The target is a bacterial WYL domain-containing protein, possibly a single domain of it. The site spans a helix near its N-terminus and a neighbouring patch of helices, loops and strand, mixing hydrophobic and charged side chains.

Target sequence: MGGGGSGEERAQALVLRDVAEQGYTVHARITVDAPADEVLARINPTVGVVERVDDDHCVLVTGADSVHTIAAYIGMLGMDFHVTDPPELVAALELMAARYLRALPTHRP

The binder is an 83-residue miniprotein with an N-terminal loop and two helices.

Starting sequence: GNYIYIGPPSEKNLRRIQRMIRRLEREEREAEAKIAAARAAAPGAPPSPADREDMDRLAALRRLKEAAYEHERYMKREIALMQ

Structure prediction before any mutation:
């Protein structure tokens, strides 16, 4: 079937949300400063739903058993991201950032 | 690689992927049956907008099923290496 990519992307997001929400205790929405296709190239789509916002932004909707797991994974994306929920994920990211800063020499290059 | 997997390789996470695979396989069969029934009800008619939605859903199910198989293979391999 020849079809618009947005129709198939919408269907994929709906299907994944239905099947992936089972079994995870923590869920998060992460705004990513990158096109949806770039994020999709970095992750296996069973990991989470990537919702397109515009040509330069998307939202990754994902789950795990702990916020630490999510924080570690989004830190590995190699793209800028923004999180407002859940508060526990924000706190985890703050702690990781502080830990990374303490690991550096006295001044970053 | 290009992939970021949420959750470490573990029996728990392997079982989650296997449950997802079974559900994707069932949903795929149901979607195929729905499309076949619609075709039988209107032989030779071009696809309607509802038919296109069903076809988009089937394509998505197949794509996710293949990705889930890949995810399962990865977890099985990593778990075996731990042993």
């Amino acid at each position: 079937m020849g079809g618009g990519g947005s129709g198939e992307e919408r269907a994929q997001a709906l299907v994944l949300r239905d099947v992936a929400e089972q079994g995870y205790t923590v869920h998060a929405r992460i705004t990513v400063d990158a096109p949806a296709d770039e994020v999709l190239a970095r992750i296996n789509p069973t990991v989470g739903v990537v919702e397109r916002v515009d040509d330069d932004h998307c939202v990754l909707v994902t789950g795990a058993d702990s916020v630490h797991t999510i924080a570690a994974y989004i830190g590995m994306l190699g793209m800028d991201f923004h999180v407002t929920d859940p508060p526990e994920l924000v706190a985890a990211l703050e702690l990781m950032a502080a830990r990374y800063l303490r690991a550096l020499p006295t001044h970053r290059p | 690689g290009n992939y970021i997997y949420i959750g470490p390789p573990s029996e728990k996470n392997l079982r989650r992927i296997q449950r997802m695979i079974r559900r994707l396989e069932r949903e795929e069969r149901e979607a195929e049956a729905k499309i076949a029934a619609a075709r039988a009800a209107a032989p030779g008619a071009p696809p309607s907008p509802a038919d296109r939605e069903d076809m988009d859903r089937l394509a998505a199910l197949r794509r996710l099923k293949e990705a889930a198989y890949e995810h399962e293979r990865y977890m099985k391999r990593e778990i075996a290496l731990m042993q």

All structures and binding outcomes here come from computation, not measurement. Each candidate is an edit of the best design so far, called the parent, and is compared with it.

## Candidate 1: Ile4

Does threonine in place of Ile4, in the binder's loop, tighten or loosen the modelled complex?

Neither; it holds about as well, and the parent stays. Isoleucine lies against the target's Tyr73, Met76 and Leu77 and shares a backbone hydrogen bond with its Arg42. Threonine only grazes target Asn44. The contacts do not explain why this loss is tolerated.

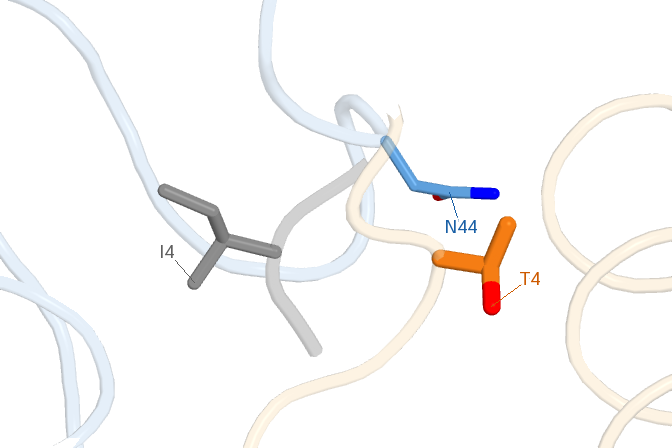
Threonine in place of Ile4 near target Asn44, with the old binder laid onto the new pose, the old side chain gray, the new one orange and target residues blue. Here and below, any dashes link polar atoms that lie close in one sampled model; only those that persist from model to model count as bonds in the text.

## Candidate 2: Glu70

Does lysine in place of Glu70, on the binder's second helix, make the association less stable?

No, predicted stability is about the same, and the edit is dropped. Either residue just brushes target Asn44, which may be why reversing the charge matters little.

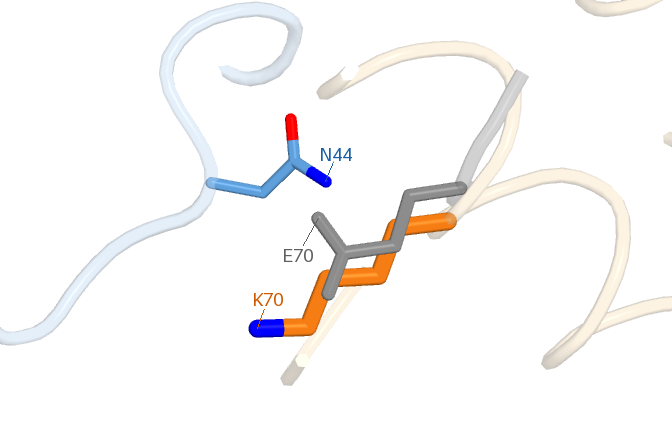
Lysine in place of Glu70, beside target Asn44.

## Candidate 3: Glu70

Is aspartate in place of the binder's Glu70 affinity-enhancing, affinity-reducing or neutral?

Neutral, by prediction, so glutamate remains. The shorter acid has the same marginal contact with target Asn44, again suggesting a peripheral position.

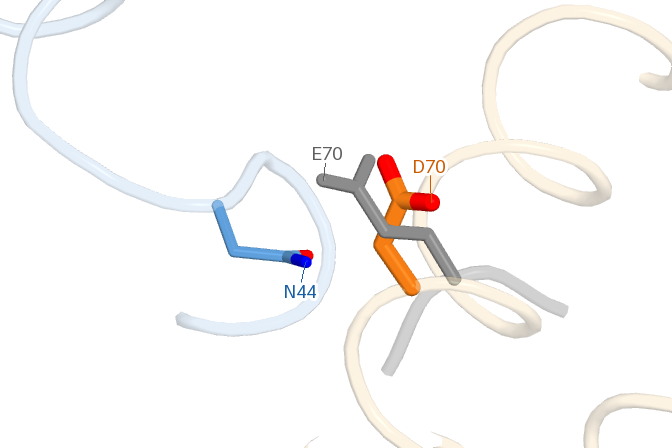
Aspartate in place of Glu70, beside target Asn44.

## Candidate 4: Ala67

Does asparagine in place of Ala67, on the second helix, make the binder stick better?

No, predicted binding is worse, and alanine stays. Both residues rest on target Pro45, but alanine's backbone hydrogen bond to target Asn44 is lost. A larger, polar side chain probably fits poorly where the chains come so close.

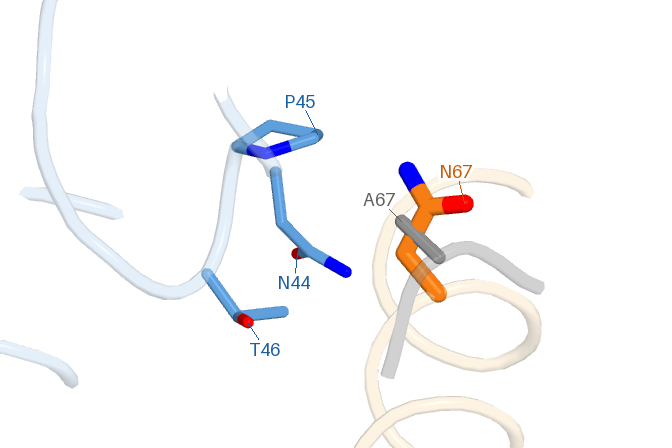
Asparagine in place of Ala67, with target Asn44, Pro45 and Thr46.

## Candidate 5: Ile6

With phenylalanine in place of Ile6, in the binder's loop, is binding tighter, looser or the same?

Tighter in the model, and this becomes the parent. Isoleucine touches the target's Val47, Thr62 and Tyr73; phenylalanine keeps these and also reaches Ile43, Leu60 and Ile74. The ring seems to fill this largely hydrophobic pocket more fully.

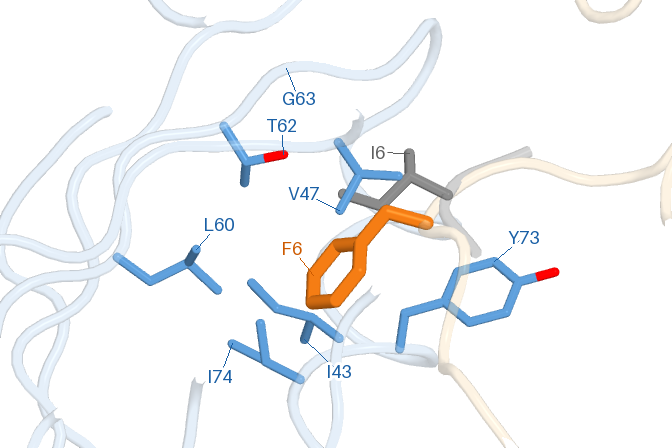
Phenylalanine in place of Ile6, among target Ile43, Val47, Leu60, Thr62, Tyr73 and Ile74.

## Candidate 6: Lys12

Does asparagine in place of Lys12, on the binder's first helix, tighten or loosen the complex?

It loosens the modelled complex, so lysine is kept. Lysine forms a salt bridge with target Asp65, which the shorter, neutral asparagine hardly reaches. Losing that charge pair is the likely cost.

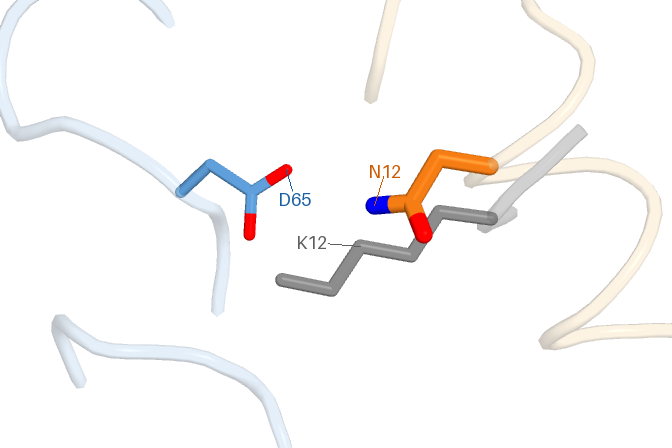
Asparagine in place of Lys12, near target Asp65.

## Candidate 7: Arg19

Does lysine in place of Arg19, on the binder's first helix, destabilize the association?

Yes, it is predicted to be less stable, and the parent stands. Arginine skims target Gln22, while lysine has no lasting contact. With the charge preserved, so small a difference does not explain the result.

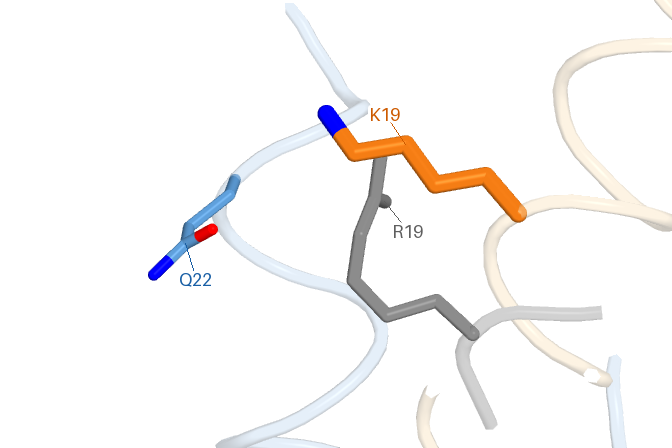
Lysine in place of Arg19, with target Gln22.

## Candidate 8: Arg16

Does asparagine in place of Arg16, on the binder's first helix, count as affinity-enhancing, affinity-reducing or neutral?

Strongly affinity-reducing in the model, so arginine stays. It hydrogen-bonds with target Gln22, lies against that residue and target Tyr24, and forms a salt bridge with target Asp65. Asparagine only grazes Tyr24 and Asp65, and binder Lys12 loses its own bridge to Asp65. Arginine's reach and charge probably both support this network.

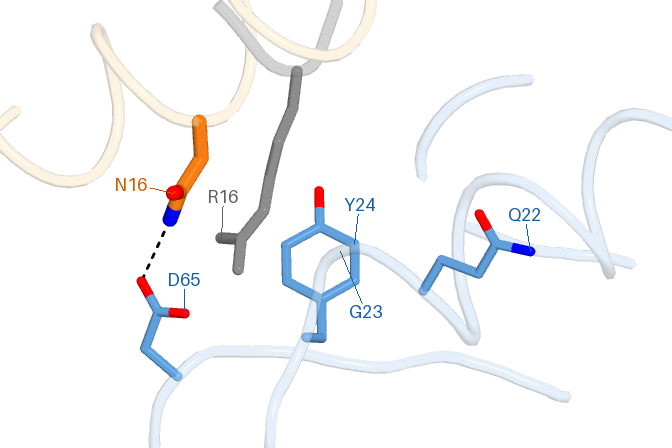
Asparagine in place of Arg16, with target Gln22, Gly23, Tyr24 and Asp65.

## Candidate 9: Asn13

Would the binder stick better with aspartate in place of Asn13, on its first helix?

Yes, predicted binding improves, making this the parent. Asparagine lightly touches target Tyr24 and Asp65, whereas aspartate sets a negative charge near Asp65, normally a repulsive arrangement. The local contacts therefore do not explain the gain. It may arise in the binder's loop, where Ile4 gains a backbone hydrogen bond to target Tyr73 and Tyr5 a hydrogen bond to target Asn44, although Phe6 loses some packing.

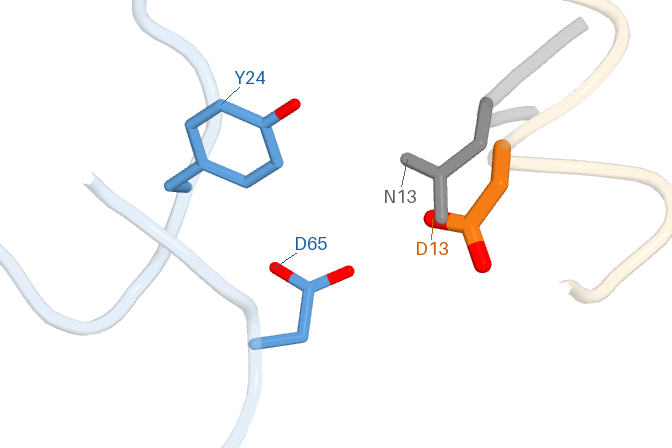
Aspartate in place of Asn13, near target Tyr24 and Asp65.

## Candidate 10: Leu64

What is the verdict on phenylalanine in place of Leu64, on the binder's second helix: tighter, looser or the same?

Looser, as computed, and leucine is retained. Leucine nestles among target Gln12, Val15, Leu16 and Pro45. The ring trades Gln12 for target Val19 and Thr46, while the binder's first helix loses contacts, including Arg19's salt bridge to target Glu21. The extra bulk may disturb how that helix sits.

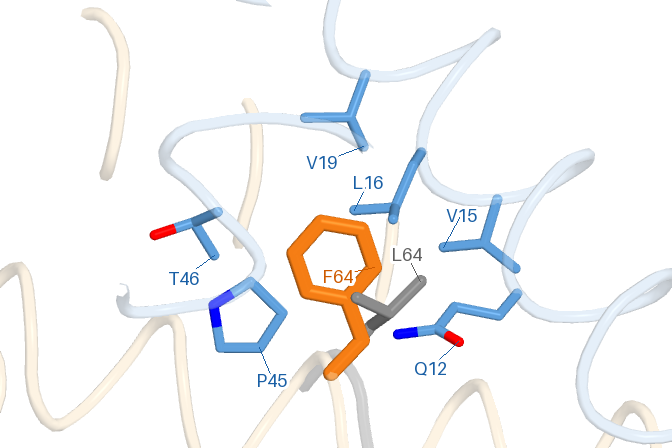
Phenylalanine in place of Leu64, among target Gln12, Val15, Leu16, Val19, Pro45 and Thr46.

## Candidate 11: Leu61

Does phenylalanine in place of Leu61, on the binder's second helix, tighten or loosen the complex?

It tightens the modelled complex and is carried forward. Leucine meets target Val15; in a shifted pose, phenylalanine lies across target Arg10, Ala11 and Leu14. Binder Arg16 gains hydrogen bonds with target Gln22, while binder Arg19 loses its bridge to target Glu21. A broad ring plausibly suits this helix face, though the shift may also contribute.

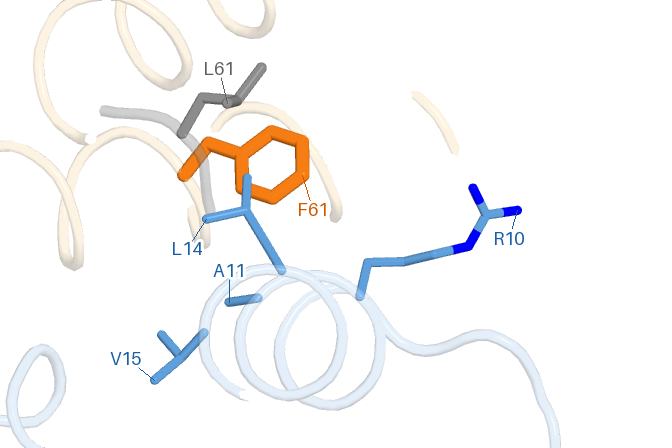
Phenylalanine in place of Leu61, with target Arg10, Ala11, Leu14 and Val15.

## Candidate 12: Pro8

Is the association less stable with glutamate in place of Pro8, in the binder's loop?

Yes, far less stable by prediction, so proline stays. Neither residue keeps contact with the target, yet binder Ile4 and Tyr5 lose their hydrogen bonds to target Tyr73 and Asn44, despite gains elsewhere. Proline's rigidity may hold the loop in shape.

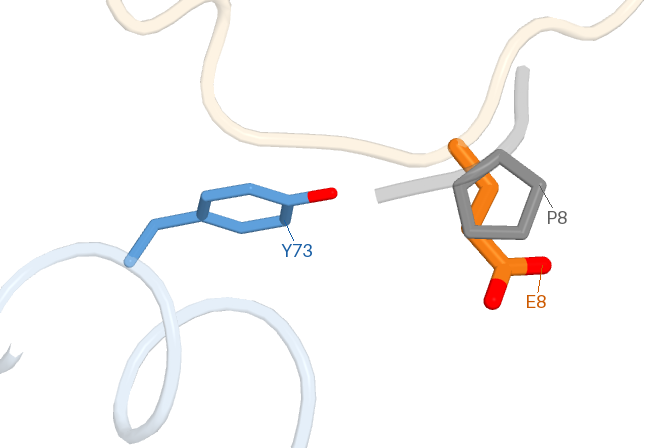
Glutamate in place of Pro8, with target Tyr73.

## Candidate 13: Arg19

Does serine in place of Arg19, on the first helix, help the binder stick?

No, predicted binding stays roughly where it was, and the parent is unchanged. Arginine now touches and hydrogen-bonds to target Gln22, which serine scarcely reaches. That bond appears dispensable, and lysine's poorer showing in an earlier parent remains unexplained.

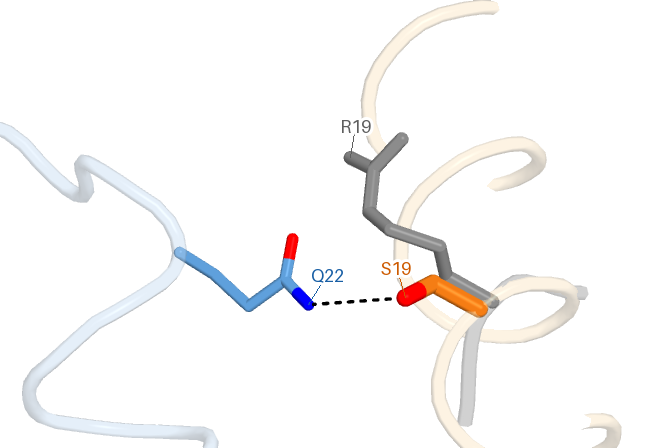
Serine in place of Arg19, near target Gln22.

## Candidate 14: Asn2

Is tryptophan in place of Asn2, in the binder's loop, affinity-enhancing, affinity-reducing or neutral?

It sharply reduces predicted affinity and is discarded. Asparagine brushes target Ala41 and Arg42, but tryptophan finds no stable partner. Binder Tyr3 leaves target Ala41 and Pro45, and binder Ile4 loses its bond to target Tyr73, suggesting that the bulky ring unsettles the loop.

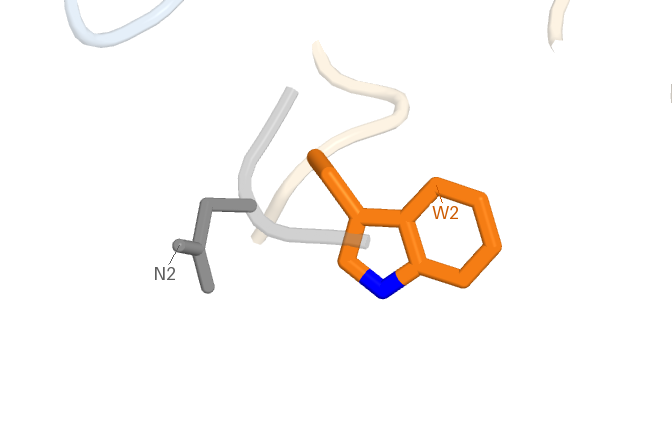
Tryptophan in place of Asn2, with no target residue close enough to draw.

## Candidate 15: Glu53

Is binding tighter, looser or the same with aspartate in place of Glu53, on the binder's second helix?

About the same in the model, so the edit is not kept. A glancing contact with target Arg10 gives way to a hydrogen bond with target Ser6. At the edge of a site, where water competes, such a bond may add little.

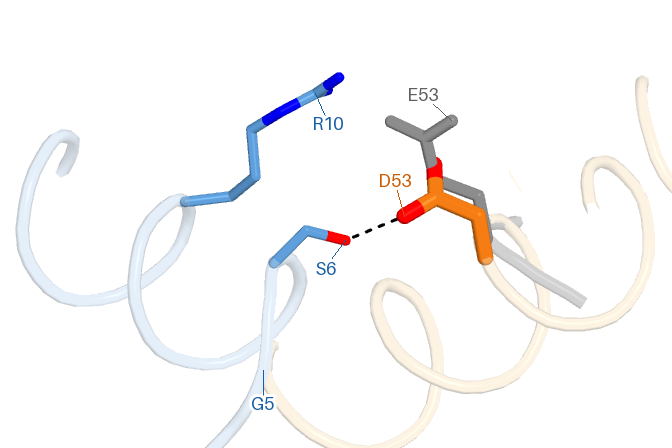
Aspartate in place of Glu53, with target Gly5, Ser6 and Arg10.

## Candidate 16: Glu27

Does isoleucine in place of Glu27, on the binder's first helix, tighten or loosen the complex?

It loosens the computed complex, and glutamate remains. Both residues merely skim target Leu14, so the added hydrophobic group finds no real packing. Contacts rearrange in the binder's distant loop, but nothing local explains the decline.

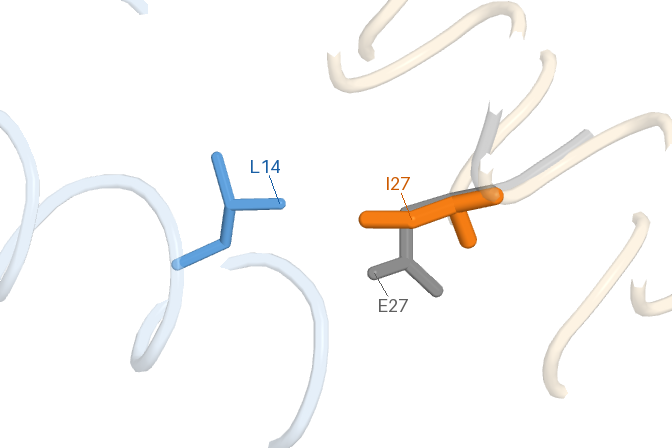
Isoleucine in place of Glu27, near target Leu14.

## Candidate 17: Ala60

Does histidine in place of Ala60, on the binder's second helix, make the association less stable?

Yes, predicted stability falls greatly, and alanine stays. Alanine fits against target Gly7 and Glu8; histidine keeps only Glu8. The pose shifts, and binder Arg63 loses its salt bridge to that glutamate. There is probably too little room for a ring.

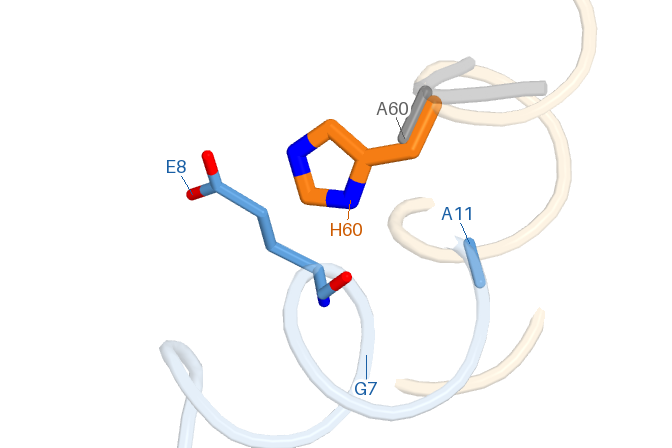
Histidine in place of Ala60, with target Gly7, Glu8 and Ala11 and the old binder laid onto the new pose.

## The resulting design

The best design is candidate 11, carrying phenylalanine in place of Ile6, aspartate in place of Asn13 and phenylalanine in place of Leu61. It is predicted to bind far better than the start, and its interface is modelled with confidence.

Final sequence: GNYIYFGPPSEKDLRRIQRMIRRLEREEREAEAKIAAARAAAPGAPPSPADREDMDRLAAFRRLKEAAYEHERYMKREIALMQ

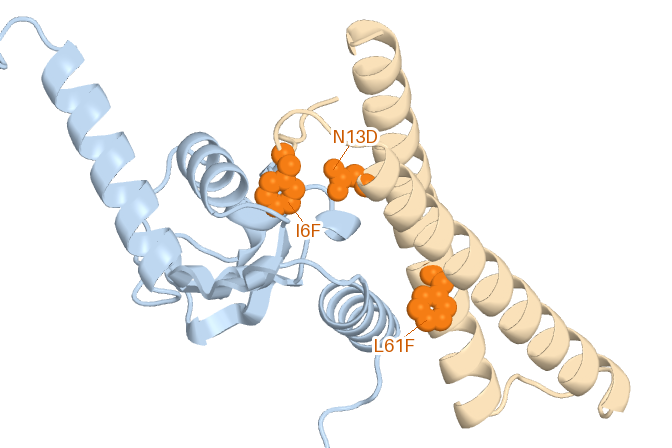
The final complex, with the target pale blue, the binder pale orange and side chains that differ from the start as orange spheres.

## What this target wants

The predictions favor phenylalanine at binder position 6, against target Val47 and Tyr73, and at position 61, against target Arg10, Ala11 and Leu14. They prefer leucine to a ring at binder position 64, and small alanines at the close approaches of 60 and 67.

On the polar side, they favor the binder's long, positive Arg16 facing target Gln22, Tyr24 and Asp65. Binder Lys12 is preferred to asparagine, although its salt bridge is absent from the final model, and Asp13 is favored for unclear reasons.

The predictions argue against added bulk at binder positions 2, 60, 64 and 67, and against glutamate at 8, lysine at 19 and isoleucine at 27. Little or no target contact does not make a residue safe to change, particularly in the binder's loop.